Interviewer: The serine of an Asp-Ser-Leu motif stands out at this site, since carrier domains typically bear their phosphopantetheine arm there. These are the starting sequences.

Target, a carrier domain-containing protein from unclassified Deltaproteobacteria: MERVEGLELIKETVVDCLDVDPDEVQPESRLIDDLGADSLDFIDIIFNLEKAFEVRLREGDLDFLSRLDLSNPEVAQGGYLTETAMKDLSPWLPELKNATAPVGVGKAFSMITIETLWLVVEEALKLAEA

Starting minibinder: SEEEEEELERLENLYFSTFNRLIKYIFKFRDIAEELAEEEENGEESEEEREEKYRMLRELYVAIVDLIEINKALKIIIEEYRRRARRRRQ

Structure prediction before any mutation:
Amino acid sequence: MERVEGLELIKETVVDCLDVDPDEVQPESRLIDDLGADSLDFIDIIFNLEKAFEVRLREGDLDFLSRLDLSNPEVAQGGYLTETAMKDLSPWLPELKNATAPVGVGKAFSMITIETLWLVVEEALKLAEA
Amino acid sequence: SEEEEEELERLENLYFSTFNRLIKYIFKFRDIAEELAEEEENGEESEEEREEKYRMLRELYVAIVDLIEINKALKIIIEEYRRRARRRRQ
Repeated sequence: MERVEGLELIKETVVDCLDVDPDEVQPESRLIDDLGADSLDFIDIIFNLEKAFEVRLREGDLDFLSRLDLSNPEVAQGGYLTETAMKDLSPWLPELKNATAPVGVGKAFSMITIETLWLVVEEALKLAEA
Repeated sequence: SEEEEEELERLENLYFSTFNRLIKYIFKFRDIAEELAEEEENGEESEEEREEKYRMLRELYVAIVDLIEINKALKIIIEEYRRRARRRRQ
């Protein structure tokens, strides 16, 4: 599936789940900070993406959310992501790739974008073909 | 004030900690429920194993409901602190 088609399906899903203006949904739009998603909205989006793309997004390396677990000292210390966590999350969080200062865990969640959803779905689609 | 900014940061950390835990519990709930549905079709699991999975689902459900309420309450409080901060900058 091509990026343009994938992003359009993600946009449709997000608009339906969040009841937001389609014009607000761009690849760089942050789910929480820009689009107002709460935890239940995020879960709803994930489930509906799994249905729409016929993939599983919560298994193995695709479960990037377990890498945001504040209770795991390998992920966070003192409220900030570790170097290891930043490296592990950067493939999914475009803004994290260029971060030059310590990143708070809350800030990391705000970096989850529409592009993040496509990157995760794209990887899941590749794994389903392999 | 600096005290309010520190409290906002603490509340935000707690919000995202409960946010993360809620997501993990809901996904675990769905995984166990799917396992039970598959086992019902296949008939391969013992009655004791099925009963343990139902107990886990009930415990997860209680935790999920509590986390939802906590997460909602935290979001409201955080929004109030953010509104106060915006007014102070004017």

How does the binder meet that serine?

Designer: Its first helix lies across the target, with Phe19 against that serine, Ser39, while Asn71 on its second helix hydrogen-bonds to it. All structures and binding effects here are computed, and none has been tested experimentally.

Interviewer: Each round alters the incumbent, the best binder so far. What comes of p.Ser17Ile/p.Ile68Leu?

Designer: Predicted affinity is higher, and both substitutions are kept. Position 17, on the first helix, still touches target Leu70, and position 68, on the second, still touches target Leu40. Better hydrophobic fit is plausible, but neither substitution can be credited alone.

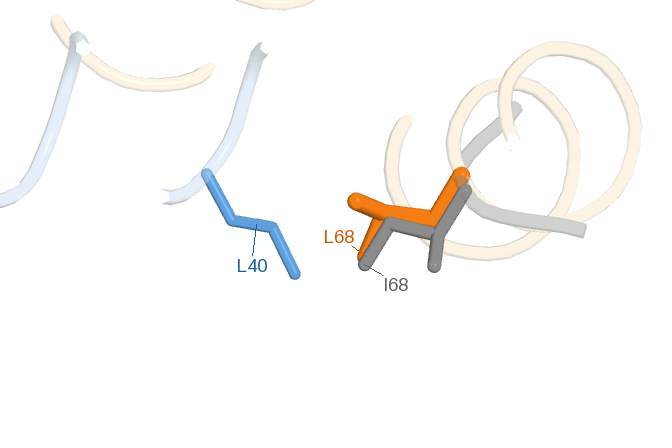
Position 68 in p.Ile68Leu beside target Leu40, with the old side chain gray, the new one orange and target residues blue. Throughout, dashed lines are the polar contacts of just the one model drawn; the text follows the consensus of the predictions, so the two can differ.

Interviewer: And p.Glu9Gln/p.Phe19Tyr?

Designer: The pair is computed to be unfavorable and is dropped. Position 9 loses a faint contact with target Tyr80. Tyr19 gains hydrogen bonds to the target backbone at Ala37 and Asp38 but loses Phe42. The hydroxyl may pull the ring away from hydrophobic packing, though either substitution could be responsible.

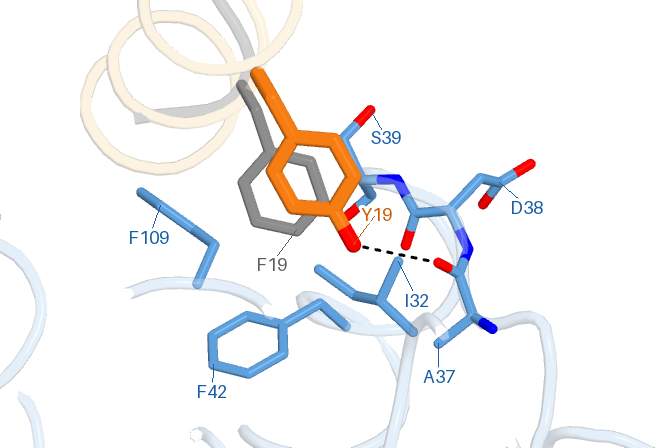
The p.Phe19Tyr substitution among target Ile32, Ala37, Asp38, Ser39, Phe42 and Phe109.

Interviewer: What about reversing a first-helix charge with p.Arg30Glu?

Designer: Predicted affinity is about the same, so Arg30 stays. Glutamate keeps the contact with target Phe47, giving up both a salt bridge to target Glu50 and a like-charge encounter with target Arg56. Those changes may cancel.

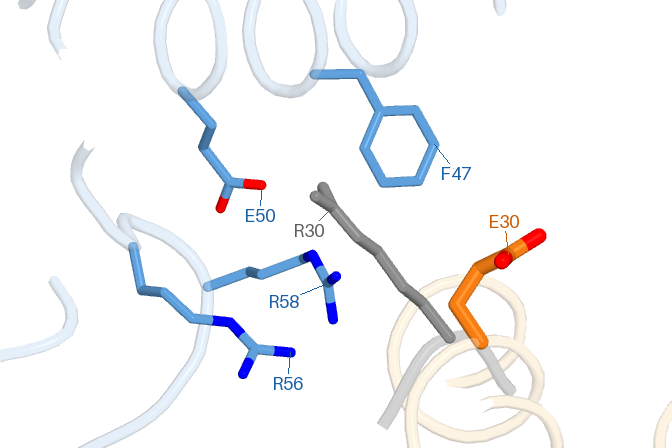
The p.Arg30Glu substitution near target Phe47, Glu50 and Arg56.

Interviewer: How does p.Ile23Val fare?

Designer: It is computed to be neutral and is not adopted. The smaller valine still reaches target Phe42 and Ile43, and binder Phe27 also settles against Ile43, perhaps compensating.

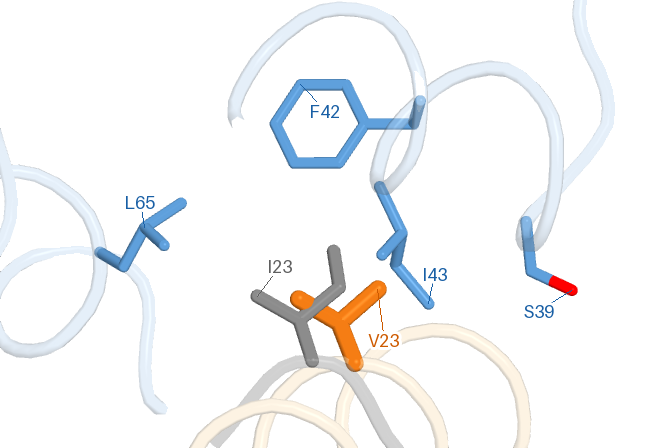
Position 23 in p.Ile23Val, with target Phe42 and Ile43.

Interviewer: Next is p.Asn20Asp.

Designer: This is computed to be favorable and enters the incumbent. Asparagine rests on target Phe109. Aspartate keeps that contact, touches target Leu70 and hydrogen-bonds to its backbone, while binder Lys24 bonds to the backbone of target Leu65. These gains apparently outweigh repulsion from target Asp69.

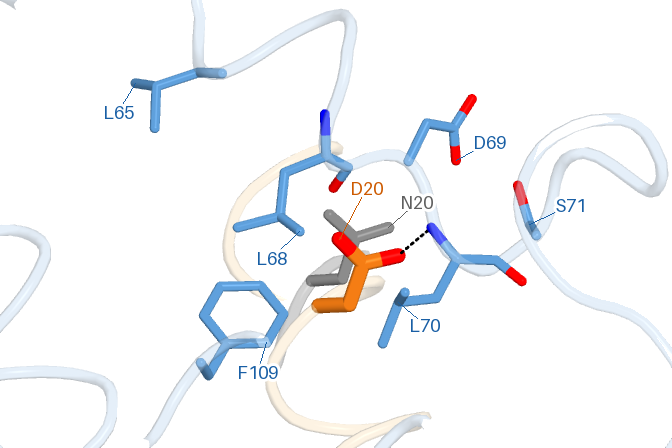
The p.Asn20Asp substitution beside target Asp69, Leu70 and Phe109.

Interviewer: What if that acid is lengthened, with p.Asp20Glu?

Designer: Predicted affinity is lower, and Asp20 remains. Glutamate still sits near the charge of target Asp69, but the bond to target Leu70 disappears, as does Lys24's bond to target Leu65. The extra methylene probably spoils the geometry.

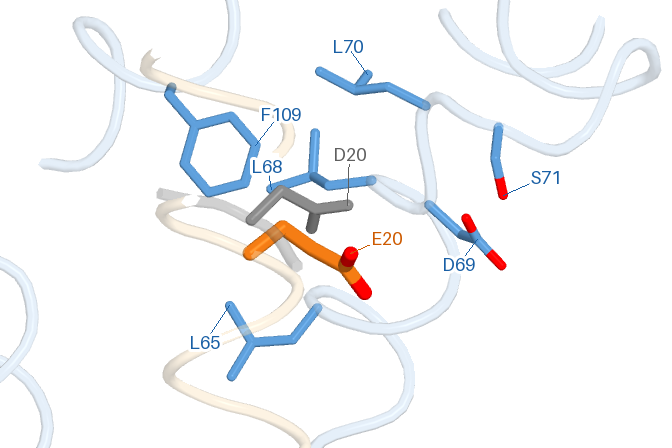
The p.Asp20Glu substitution beside target Leu68, Asp69, Leu70 and Phe109.

Interviewer: And the same exchange on the second helix, p.Asp66Glu?

Designer: The prediction hardly moves, so the incumbent stands. Neither acid makes lasting contact with the target. Binder Lys24 loses its bond to target Leu65 here too, suggesting that this bond alone matters little.

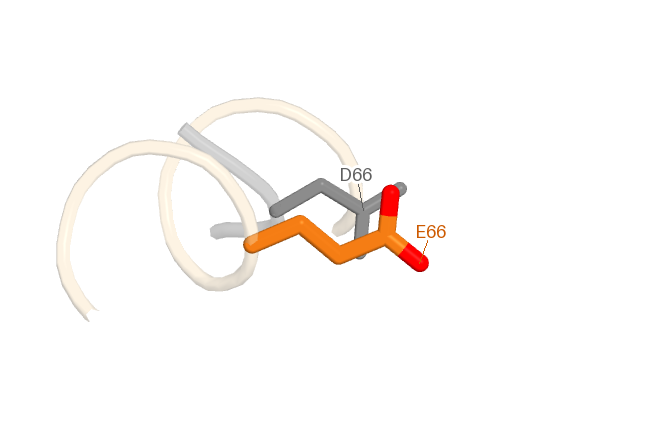
The p.Asp66Glu substitution, with no target residue close enough to draw.

Interviewer: Back on the first helix, what does p.Leu22Phe do?

Designer: Predicted affinity is higher with Phe22, which is carried forward. Leucine only grazes target Ser39, whereas the ring lies against Ser39, Leu40 and Ile43. It likely covers hydrophobic surface that leucine cannot reach.

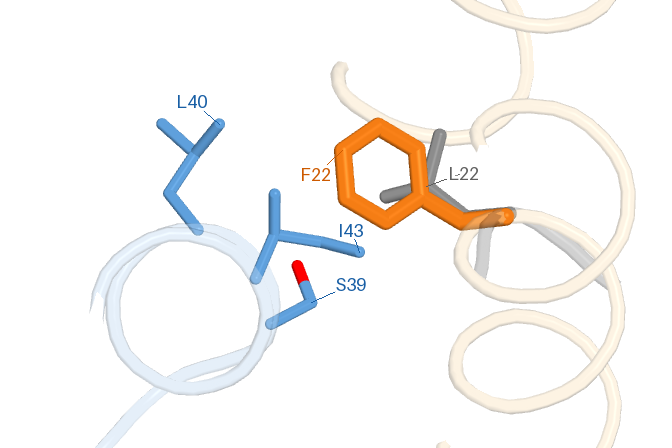
Position 22 in p.Leu22Phe, facing target Ser39, Leu40 and Ile43.

Interviewer: How about p.Arg30Ile?

Designer: That is computed to be unfavorable, so arginine stays. Isoleucine keeps target Phe47 but loses Glu50 and Arg56, and binder Phe22 slips off target Ile43. Since glutamate loses the salt bridge without a predicted cost, the trouble may be a branched, nonpolar side chain amid charges.

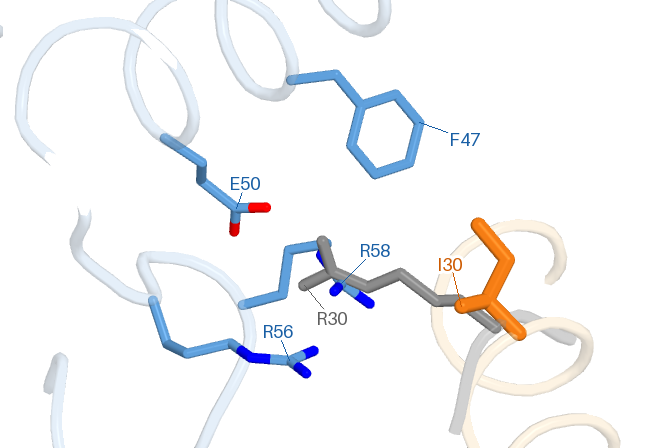
The p.Arg30Ile substitution near target Phe47, Glu50 and Arg56.

Interviewer: What happens with p.Arg21Glu/p.Arg30Glu?

Designer: Predicted affinity is far lower, and both are discarded. Position 21 has no stable target contact either way, and Glu30 keeps only target Phe47. Binder Lys24 trades its backbone bonds to target Leu65 and Leu68 for a salt bridge with Asp69. Glu30 alone is neutral in an earlier incumbent, so Glu21, the combination or the changed background could be responsible.

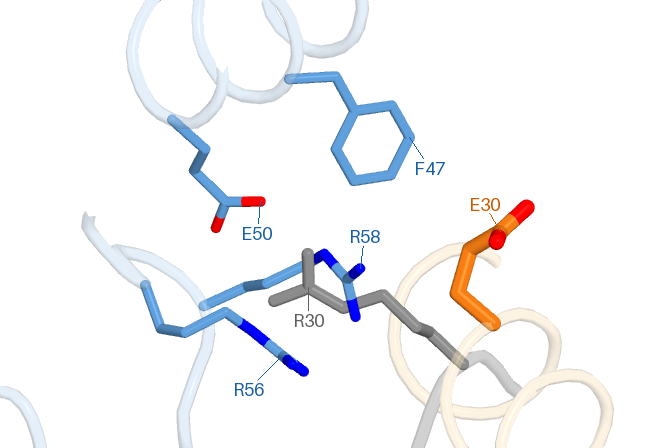
The p.Arg30Glu half of the pair, with target Phe47, Glu50 and Arg56.

Interviewer: And p.Phe22Thr?

Designer: Threonine is computed to be unfavorable, leaving Phe22 in place. It touches target Ser39 but no longer Leu40 or Ile43, and binder Asn71 loses its bond to Ser39. With the leucine result, this suggests a need for hydrophobic bulk.

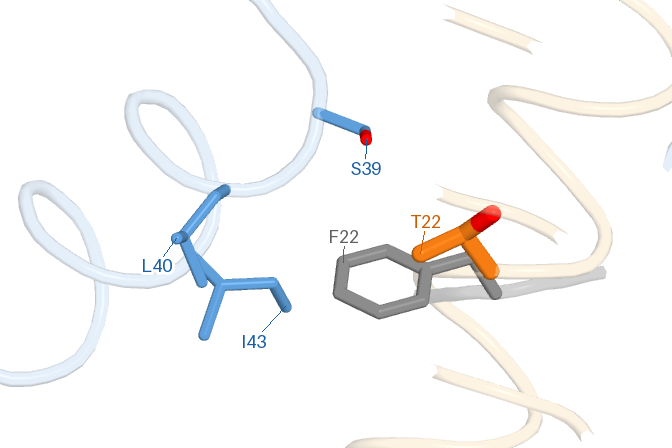
The p.Phe22Thr substitution facing target Ser39, Leu40 and Ile43.

Interviewer: What does p.Asn71Leu bring?

Designer: A much lower predicted affinity, so Asn71 is retained. Leucine cannot replace the amide's hydrogen bond to target Ser39 and merely brushes it, while binder Phe22 loses target Ile43. The serine hydroxyl seems to need a polar partner.

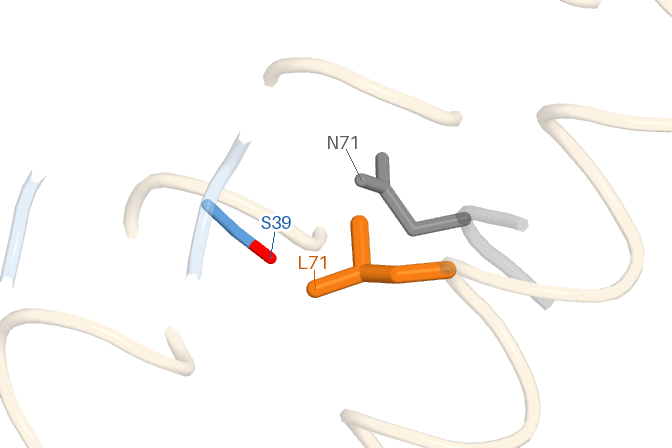
Position 71 in p.Asn71Leu, beside target Ser39.

Interviewer: Nearby, there is p.Leu68Lys.

Designer: Predicted affinity is lower, and the incumbent keeps leucine. Lysine makes only glancing contact with target Leu40, where leucine packs. A flexible, charged side chain is probably a poor cover for that nonpolar surface.

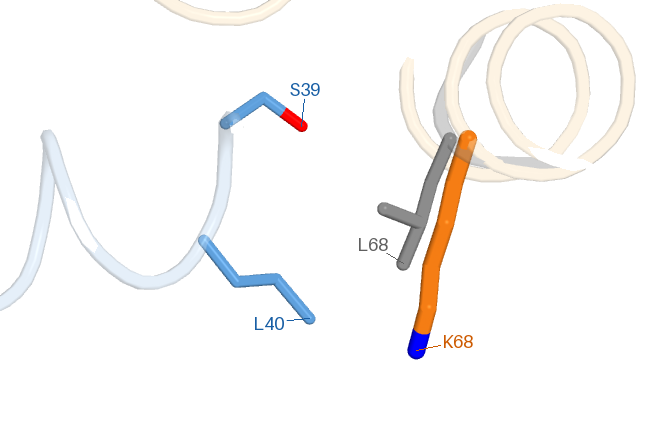
The p.Leu68Lys substitution near target Ser39 and Leu40.

Interviewer: Farther along the first helix, what about p.Glu34Tyr?

Designer: It is computed to make no real difference, and Glu34 stays. Tyrosine abandons the salt bridge to target Arg56 and finds no other partner. Binder Asp31 pairs with that arginine instead, which may offset the loss.

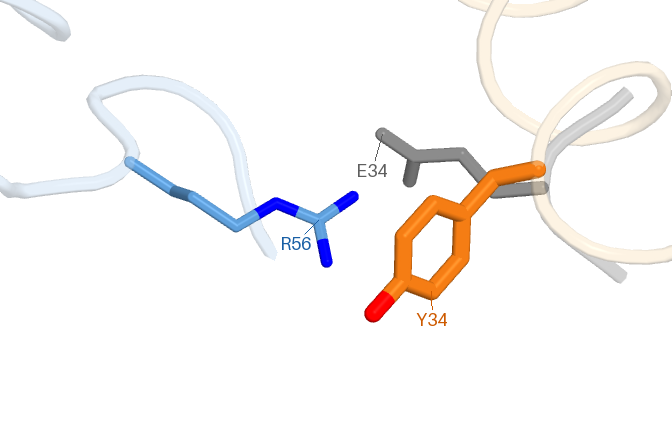
The p.Glu34Tyr substitution near target Arg56.

Interviewer: How does p.Phe16Met turn out?

Designer: Methionine is computed to be favorable and joins the incumbent. It keeps the ring's contacts with target Gly106 and Phe109, gives up Ile32, and adds Val105 and Ser110. Its flexible chain may follow that target helix more closely.

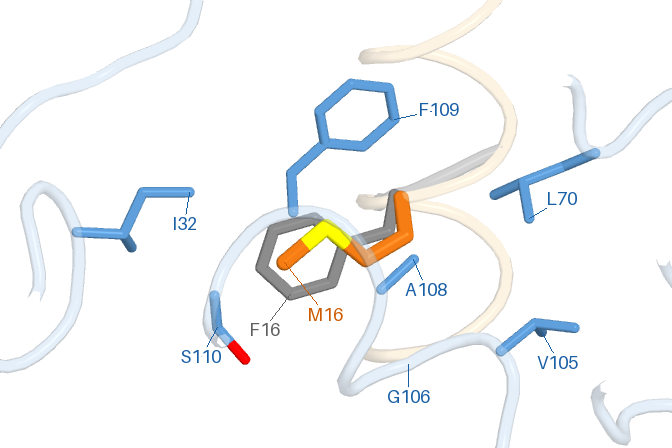
The p.Phe16Met substitution among target Ile32, Val105, Gly106, Phe109 and Ser110.

Interviewer: And p.Asp20Phe?

Designer: Predicted affinity is far lower, so Asp20 holds. The ring touches target Leu65, Ser66, Leu68 and Asp69 but loses Phe109 and the bond to Leu70. Binder Asn13 and Met16 also pull away from target Gly106, suggesting that the bulk displaces the helix.

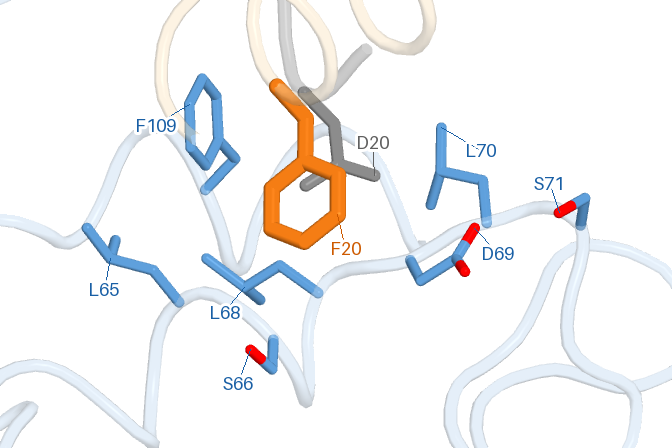
The p.Asp20Phe substitution with target Leu65, Ser66, Leu68, Asp69, Leu70 and Phe109.

Interviewer: What of p.Leu68His?

Designer: Predicted affinity is essentially unchanged, and leucine stays. In this incumbent, leucine only skims target Ser39 and Leu40, while histidine packs against Leu40. A mostly uncharged ring may suit this surface in a way lysine does not.

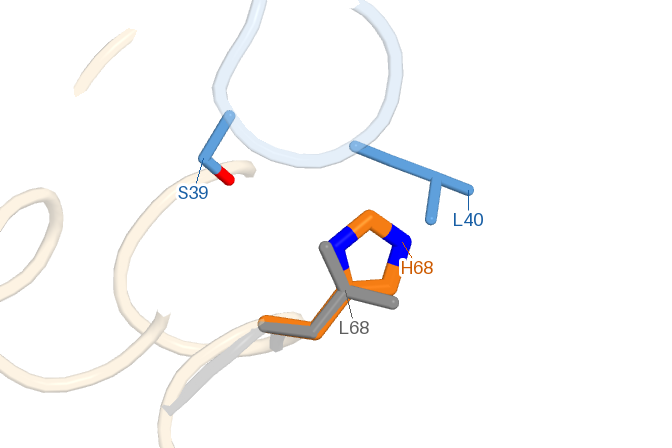
The p.Leu68His substitution near target Ser39 and Leu40.

Interviewer: Then p.Arg30Pro?

Designer: It is computed to be strongly unfavorable and is set aside. Proline loses all of arginine's target contacts, including Phe47, Glu50 and a backbone bond to Arg58. Binder Glu34 also loses target Arg56. Lacking a backbone amide hydrogen, proline probably distorts the helix.

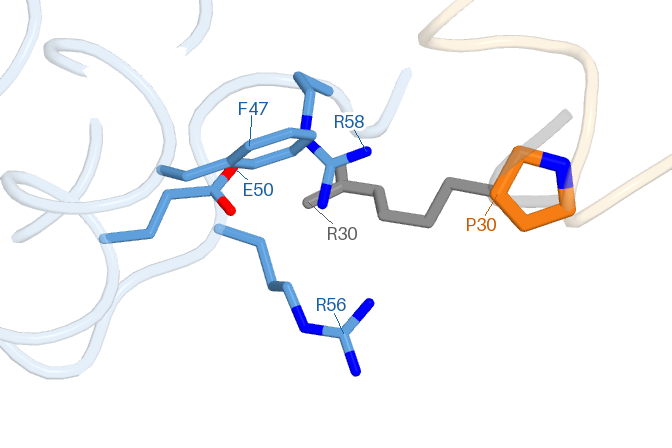
The p.Arg30Pro substitution near target Phe47, Glu50, Arg56 and Arg58.

Interviewer: And p.Glu34Asp?

Designer: Predicted affinity stays level, so Glu34 remains. The shorter acid still forms the salt bridge with target Arg56.

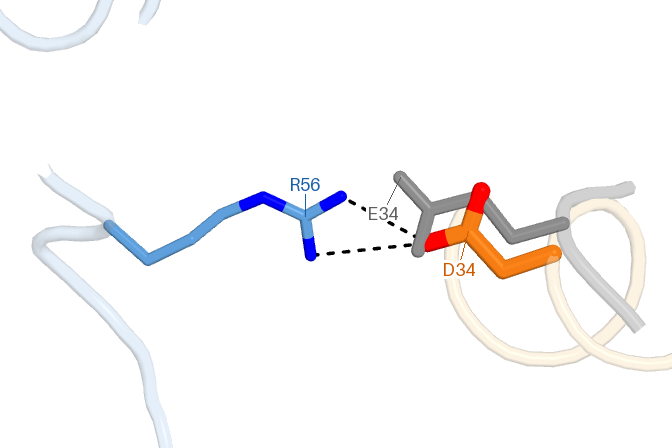
The p.Glu34Asp substitution beside target Arg56.

Interviewer: Which design is best overall?

Designer: The one carrying p.Phe16Met/p.Ser17Ile/p.Asn20Asp/p.Leu22Phe/p.Ile68Leu. Its predicted affinity is far higher than the starting binder's, and its interface is modeled with confidence.

Final sequence: SEEEEEELERLENLYMITFDRFIKYIFKFRDIAEELAEEEENGEESEEEREEKYRMLRELYVAIVDLLEINKALKIIIEEYRRRARRRRQ

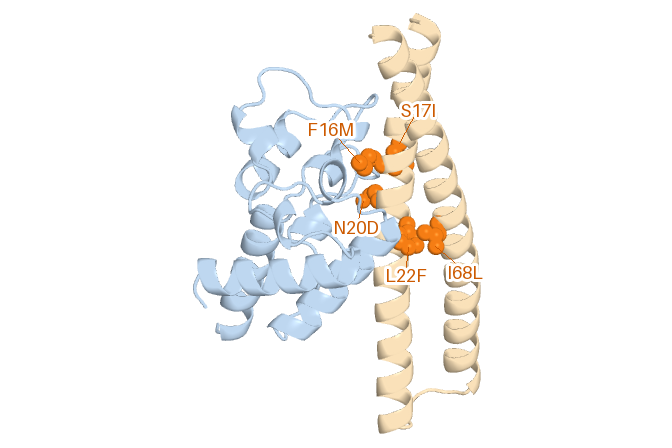
The final complex, with the target pale blue, the binder pale orange and side chains that differ from the start as orange spheres.

Interviewer: So what does this target want from a binder?

Designer: The predictions favor a hydrophobic helical face, with binder Phe19, Ile23, Ile26 and Phe27 covering the patch around target Phe42, Ile43 and Phe47. They favor a large ring at position 22 over target Leu40 and Ile43, and flexible methionine at 16 beside target Gly106 and Phe109. Polar contacts appear to need precision: short Asp20 for the backbone of target Leu70, and Asn71 for target Ser39. Arginine suits position 30, leucine or histidine suits 68, and positions 34 and 66 look tolerant.

The predictions argue against longer or bulkier side chains at 20, a small one at 22, isoleucine or proline at 30, glutamates at both 21 and 30, lysine at 68, and a nonpolar replacement for Asn71.